# A helical minibinder against an FeS cluster biogenesis protein

The starting design is a helical minibinder of 84 residues, set against an FeS cluster biogenesis domain-containing protein from Gammaproteobacteria. Every structure and binding effect described here is predicted by computation, not measured.

Target sequence: MISLTPEAAEHILDSAKQGNMANMPLRVAVTRREDGSFHYALGFDDIDRQDDHKFESEGIQIVVAPQSMELLTGTIIDYVDLDGSKEIIFINPNDPAQQ

Starting binder sequence: SNLSREERLRRLRESPEGKKKLDILALALPVHGLEGPMTPEEYEREMAKVRRVIADFSPEDQRFVIEMIEEYVEEARREFARRQ

The two are predicted to dock like this:
């Protein structure tokens, strides 16, 4: 299960509309770097992969590949003020840097 | 000397228009490439999205963004291959 806060969803939907990416699923991915740290990414694409995990949160369709799903389970995506600028963050119990 | 990648991105974000465009661009990145190789057709669709978002940037800034995305895609390919 992966979810968006209402704040994150509002920001993402607004950006999708302005970028003409509405109605595309939001792909969320994580990779583990050589030093063990997590690298997160999200973006709209309409690439159809048979084994993607699919969710819906706050009106947004979310897709996640199986290899990312193991590292993303329980993640909440939020949109918060960091040092005077709002940023997307990933709150992920699987991430070693968050433990 | 030349501005770092981070400094060039920060300068683009200084205007409300630039910040808005970069926020949109962040959601147009070819994330799919982190999870497997893209076909040439998939790659062109992803790059078309990027080009539309940055179409009103200066030619210099468009080149900078395209080069950054190309490196992102290549790094994603290498990271995926390493995990296999």
């Amino acid at each position: 299960m992966i979810s968006l806060t209402p704040e994150a969803a509002e920001h993402i939907l607004d950006s999708a509309k302005q970028g003409n990416m509405a109605n595309m699923p939001l792909r969320v991915a994580v990779t583990r770097r050589e030093d063990g740290s997590f690298h997160y990414a999200l973006g709209f694409d309409d690439i159809d992969r048979q084994d993607d995990h699919k969710f819906e949160s706050e009106g947004i369709q979310i897709v996640v590949a199986p290899q990312s799903m193991e590292l993303l389970t329980g993640t909440i995506i939020d949109y918060v003020d960091l040092d005077g600028s709002k940023e997307i963050i990933f709150i992920n119990p699987n991430d070693p840097a968050q433990q | 000397s030349n501005l770092s990648r981070e400094e060039r991105l920060r300068r683009l974000r200084e205007s409300p228009e630039g910040k808005k465009k970069l926020d949109i661009l962040a959601l147009a990145l070819p994330v799919h490439g982190l999870e497997g190789p893209m076909t040439p057709e998939e790659y062109e669709r992803e790059m078309a999205k990027v080009r539309r978002v940055i179409a009103d940037f200066s030619p210099e800034d468009q080149r900078f963004v395209i080069e950054m995305i190309e490196e992102y895609v290549e790094e994603a390919r290498r990271e995926f291959a390493r995990r296999q």

The binder's second helix lies against a target helix bearing H11, S15 and Q18. Binder L27 packs among target I12, L42 and F44 and makes a backbone-to-backbone hydrogen bond with F44. On the third helix, binder V31 rests on target strand residues R27, A41 and L42, while binder E35 forms a salt bridge with target R27 and hydrogen bonds with target Q67 and S68. The fourth helix faces the target loop containing D45, D46 and I47.

Each step makes one or more swaps in the best design so far, the incumbent, and is judged against it. Swaps always refer to the binder.

## The second and fourth helices and the loops

Step 1. The variant with D23->V and K49->H is predicted to bind the target far worse. In the incumbent, binder D23 leans on target H11, while binder K49, on the fourth helix, packs against target M24 and donates a hydrogen bond to the backbone of target F44. Histidine may be too short to do the same. However, the variant has no reliable docked position, so its contacts are unknown and neither swap can be singled out.

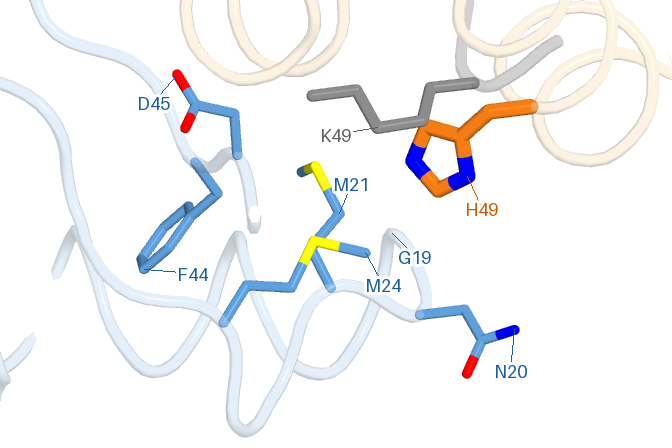
K49->H near target M21, M24, F44 and D45, with the variant overlaid on the earlier design's pose; the old side chain is gray, the new one orange and the target's residues blue. Here and below, any dashes link polar atoms that lie close in one sampled model; some don't hold up in repeat predictions, and the text doesn't count them.

Step 2. All told, the variant with G36->P and E75->D is expected to bind more weakly. Neither original residue holds a steady contact, nor does the new D75 on the fifth helix. Binder P36, in a loop, only grazes target R49, and binder H32 loses its contacts with target I47 and R49. Proline restricts the backbone and could displace H32, although the second swap may contribute.

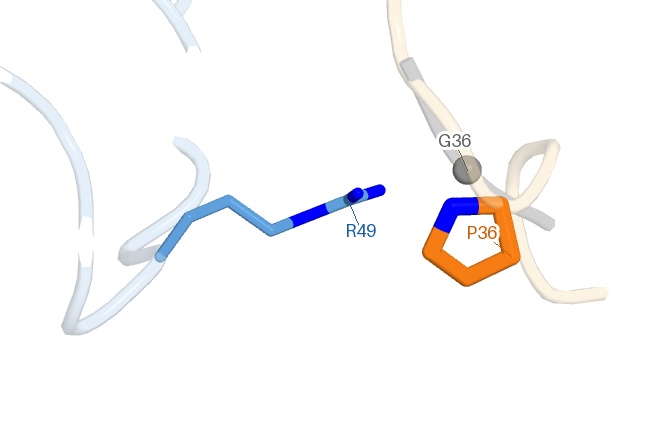
G36->P beside target R49.

Step 3. Once D23->Y and K49->F are in the sequence, predicted affinity is far lower. Again the binder cannot be placed on the target with any certainty. Phenylalanine has no side-chain donor to replace the lysine's bond to target F44. Losing that bond could explain both this step and step 1, but position 23 changes in both as well.

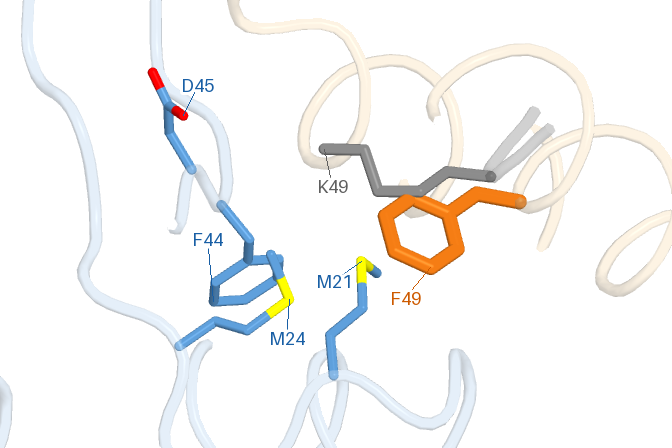
K49->F near target M21, M24, F44 and D45.

Step 4. The computed outcome for E46->D is a wash. Binder E46, on the fourth helix, sits near the like charge of target D45, and so does its shorter replacement. The potential repulsion remains, and a new hydrogen bond from binder K19 to the backbone of target K86 brings no evident benefit. The starting design is still the incumbent.

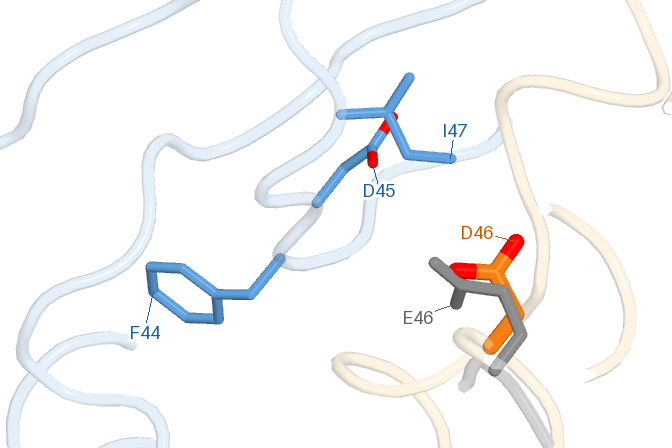
E46->D near target F44, D45 and I47.

Step 5. Together, L27->M and P37->G are predicted to weaken binding. Methionine keeps the leucine's packing on target I12, L42 and F44 and its backbone hydrogen bond, while loop position 37 has no steady contact in either form. The contacts do not explain the loss, though both swaps add flexibility, which could make the bound shape costlier to adopt.

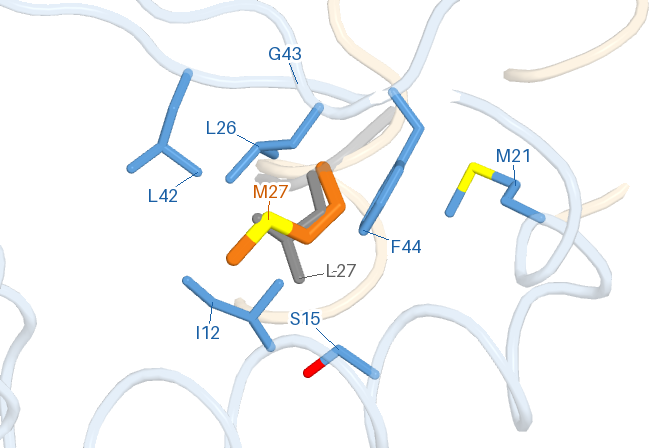
L27->M among target I12, L42 and F44.

## The third and fifth helices

Step 6. Once V31->I and I69->V are introduced, the modelled interaction strengthens. Binder I31 covers the same target residues as valine, R27, A41 and L42, and neighbouring binder H32 gains a hydrogen bond to target R27. Position 69, on the fifth helix, makes no steady contact before or after. This step cannot apportion the credit, and both swaps pass into the new incumbent.

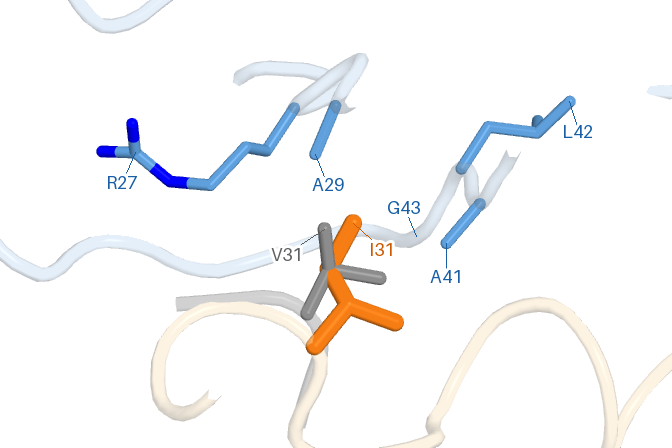
V31->I against target R27, A41 and L42.

Step 7. The variant with I31->V and F80->Y is predicted to bind about as well. Valine packs on the same target residues, although the bond from binder H32 to target R27 disappears. Neither aromatic residue at position 80, on the fifth helix, engages the target steadily. The result casts doubt on isoleucine as the source of the previous gain. Neither swap is kept.

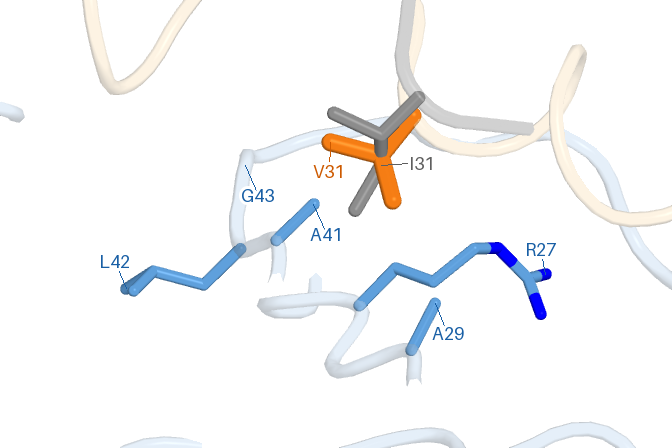
I31->V against target R27, A41 and L42.

Step 8. Taken together, L34->I, E42->L, R45->H and R82->Y give a variant expected to bind more weakly. Binder I34 extends the leucine's contact with target H39 to target A29 and A41, and binder Y82 adds a hydrogen bond to target E34. On the fourth helix, L42 still packs on target I47 but cannot make the glutamate's salt bridge with target R49. Binder H45 trades the arginine's salt bridge with target D46 for a hydrogen bond and packing on target I47. The lost charge pairs may outweigh the additions, but no swap is isolated.

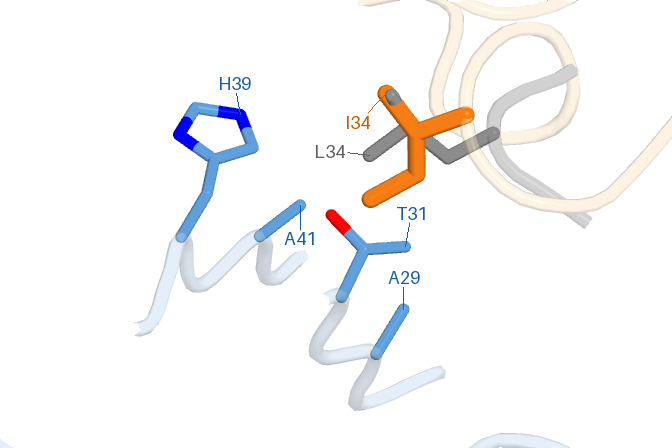
L34->I near target A29, T31, H39 and A41.

Step 9. With A81->E in the sequence, predicted affinity is essentially unchanged. This fifth-helix position has no steady target contact with either side chain, so the new charge lacks a partner. The bond from binder H32 to target R27 vanishes again, apparently at little cost. The swap is dropped.

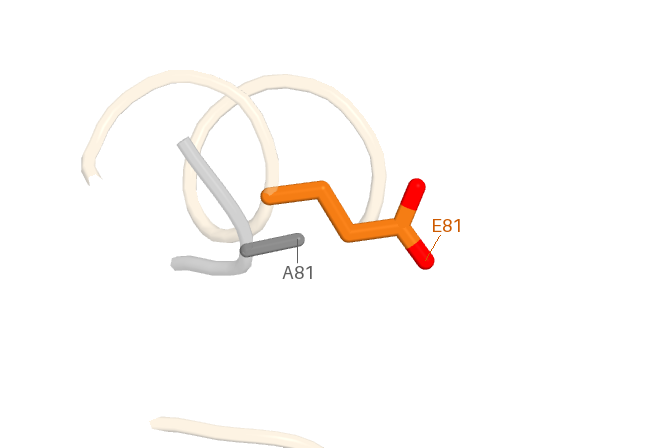
A81->E, with no target residue close enough to be drawn.

Step 10. Against the incumbent, the computed outcome for V65->L is a gain. Neither residue at this fifth-helix position contacts the target steadily, and the bond from binder H32 to target R27 is lost, so the contacts offer no explanation. Leucine favors helices more than valine does and may improve the binder's own packing. The variant becomes the incumbent.

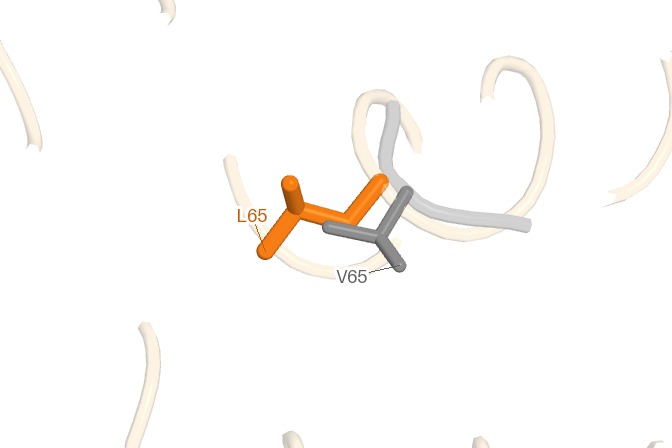
V65->L, with no target residue close enough to be drawn.

Step 11. On its own, I31->V is predicted to leave binding about the same. In the incumbent, binder I31 now also reaches target G43; valine gives that up but keeps target R27, A41 and L42. Elsewhere, binder E35 gains a salt bridge with target R49 and binder R82 loses one with target E34. The two side chains appear interchangeable, which points indirectly to I69->V as the useful swap in step 6. The incumbent keeps I31.

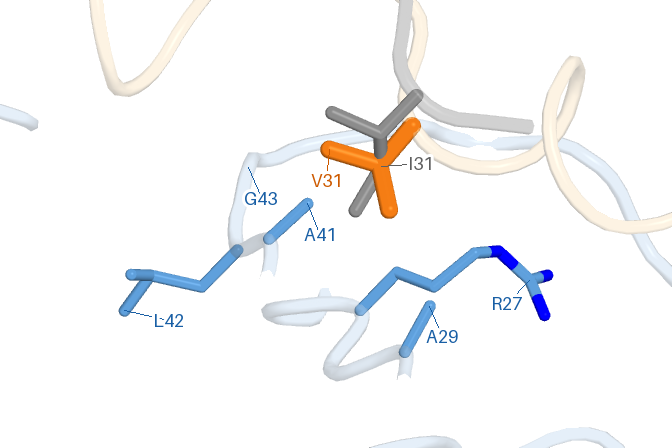
I31->V near target R27, A41, L42 and G43.

Step 12. Once K20->A and I31->V are introduced, the modelled interaction persists much as before. Alanine gives up the packing of binder K20, on the second helix, against target Q18, while binder D23 gains a hydrogen bond to target H11. Binder V31 sits as in the previous step. The lysine's contact seems dispensable, and the incumbent stands.

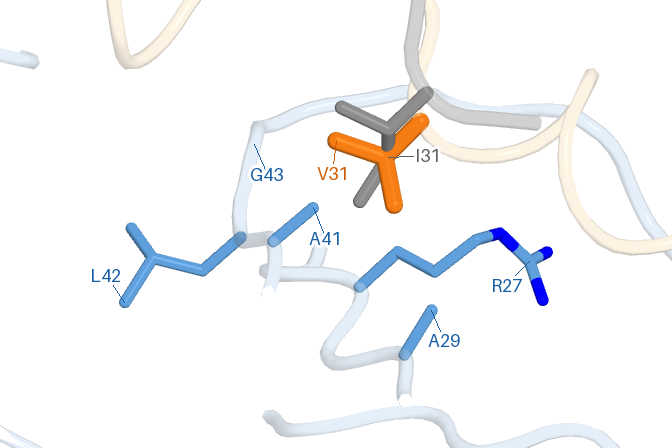
I31->V beside target R27, A29, A41, L42 and G43.

Step 13. The F80->Y variant is predicted to bind about as well. The added hydroxyl finds no steady partner on the target, and binder L34 slips off target H39 without an evident penalty. This agrees with step 7, and the swap is not kept.

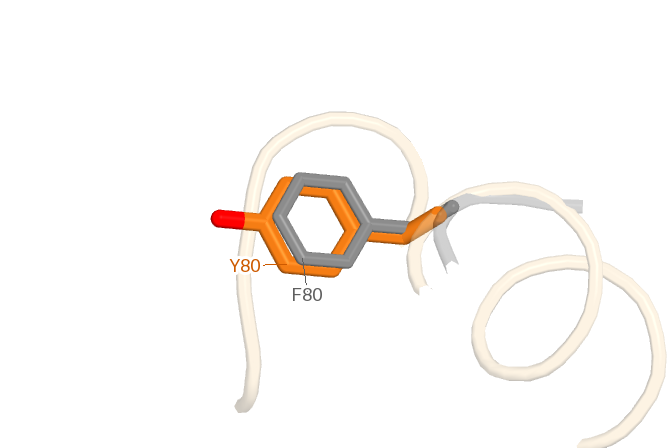
F80->Y, with no target residue close enough to be drawn.

## The target's strands and flanking helices

Step 14. All told, the variant with K19->M, I24->T, E35->W and Y72->I is expected to bind more weakly. Binder W35 keeps only the packing on target A29, losing the salt bridge with target R27, the contact with A65 and the hydrogen bonds to Q67 and S68. Binder M19 loses the lysine's bond to the backbone of target K86, and binder T24 holds target Q18 but not S15. At position 72, a faint contact with target A41 disappears. Dismantling the polar network of E35 is a plausible cause, though the other swaps may share the blame.

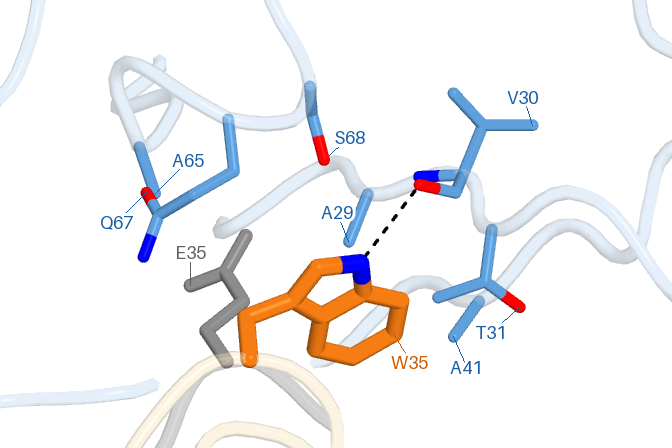
E35->W near target A29, A65, Q67 and S68.

Step 15. With I31->F in the sequence, predicted affinity is lower. The ring keeps all of the isoleucine's partners and adds target A29, but binder L34 leaves target H39 and binder R82 leaves target E34. Binder E46 also comes near the like charge of target D45. Since valine and isoleucine both suit this site, the likely inference is that a large ring fits poorly against the strands and shifts the surrounding interface.

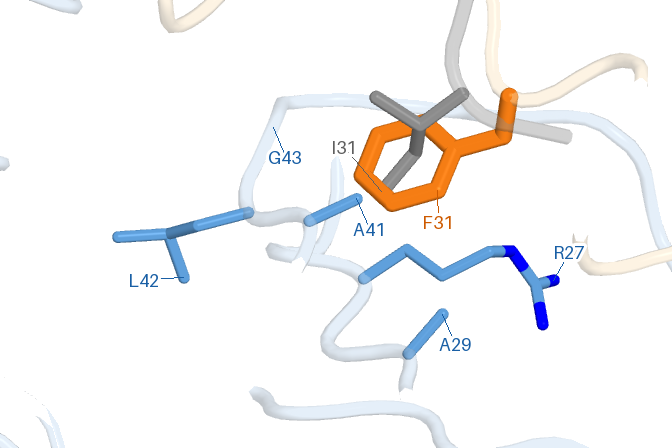
I31->F against target R27, A29, A41, L42 and G43.

Step 16. The computed outcome for L27->F, I31->Y, L34->I and E46->S together is a loss. Binder F27 keeps the leucine's contacts and spreads onto target H11, I12, S15 and L26, while binder I34 covers more of the strands. Binder Y31 leaves target A41, L42 and G43 and hydrogen bonds to target R27 and D45. Binder S46 sheds both a like-charge approach to target D46 and packing on target I47. Meanwhile, binder E35 loses its salt bridge with target R27, and binder H32 loses target I47 and R49. Bulk at position 31 may again disturb its neighbours, but the swaps cannot be separated.

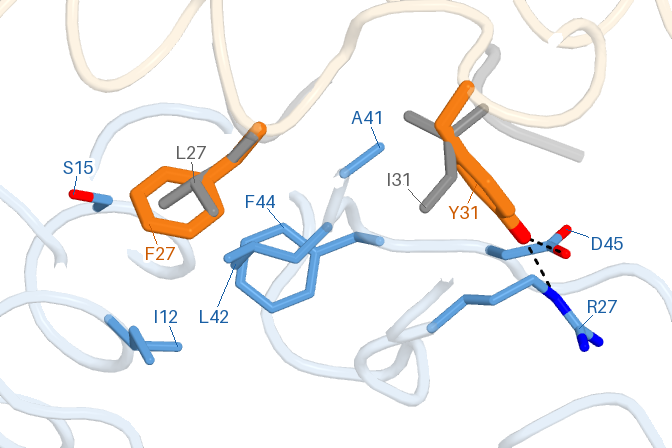
L27->F and I31->Y near target I12, S15, R27, L42, F44 and D45.

Step 17. In combination, K20->A, I31->V, G36->N and F80->Y are predicted to strengthen binding. Binder N36 packs on target R49, where glycine had no steady contact, and binder H32 moves from that arginine onto target R27 and D45. As before, binder A20 gives up target Q18, V31 gives up target G43 and Y80 has no steady partner. Binder D23 gains its hydrogen bond to target H11, while binder K49 loses its packing on target M21 and M24. The other three swaps were neutral in earlier steps, so G36->N is the leading candidate, though it is untested alone and the combination may matter. All four enter the new incumbent.

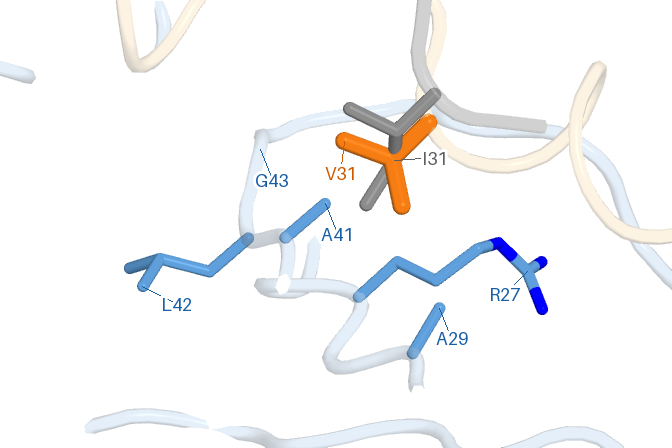
I31->V next to target R27, A41, L42 and G43.

Step 18. Once D23->Y and I24->L are introduced, the modelled interaction weakens. Binder Y23 keeps the hydrogen bond to target H11, adds packing on target S15 and removes a like charge near target E87. Binder L24, however, leaves target S15 and Q18 for G19. The salt bridge from binder R13 to target E87 is lost, as are the hydrogen bonds from binder K19 to target Y79 and K86. The pair may shift this edge of the binder, and neither swap is kept. That Y23 still permits docking here hints that K49->F was the more disruptive swap in step 3.

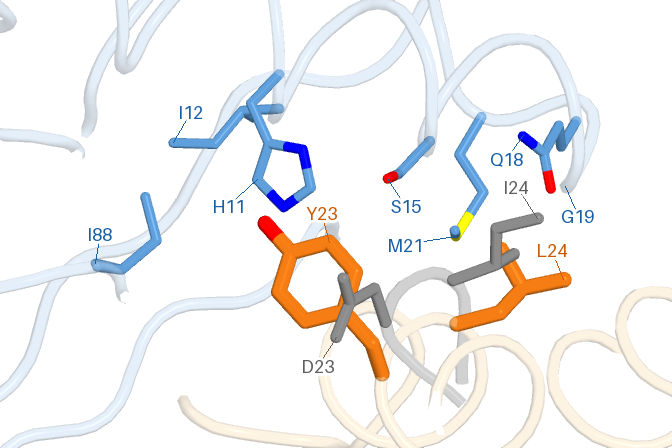
D23->Y and I24->L near target H11, S15, Q18 and G19.

## The interface as a whole

The best design overall comes from step 17. It differs from the start by K20->A, G36->N, V65->L, I69->V and F80->Y, with position 31 back at valine. It is predicted to bind far better than the starting design, and its interface is modelled with confidence.

Final binder sequence: SNLSREERLRRLRESPEGKAKLDILALALPVHGLENPMTPEEYEREMAKVRRVIADFSPEDQRFLIEMVEEYVEEARREYARRQ

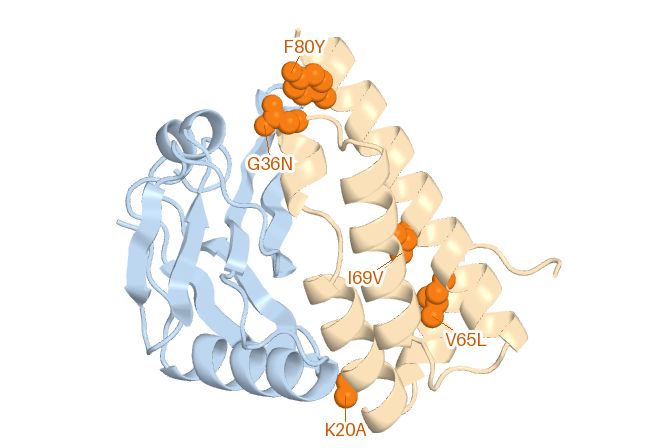
The whole final complex, with the target pale blue, the binder pale orange and the side chains that differ from the start as orange spheres.

The predictions favor a compact hydrophobic centre. Binder position 27 holds leucine against target I12, L42 and F44, with its backbone bonded to F44. Position 31 takes valine or isoleucine against target R27, A41 and L42, and both aromatic replacements fare worse despite making new contacts.

Around that centre, the favored designs keep complementary polar groups: binder E35 for target R27, Q67 and S68, binder R45 for target D46, and binder K49 for the backbone of target F44. Binder D23 and I24 meet the target helix, while binder R13 and K19 reach target E87, Y79 and K86. Asparagine at binder position 36 appears to suit target R49. The evidence for these preferences comes from combined swaps and modelled contacts, so it is less firm than that for position 31.

Away from the target, the predictions favor leucine at binder position 65 and probably valine at 69, perhaps because they support the fold. They argue against large rings at 31 and, more tentatively, against proline at 36, changing 23 and 49 together, or trading salt bridges for extra packing.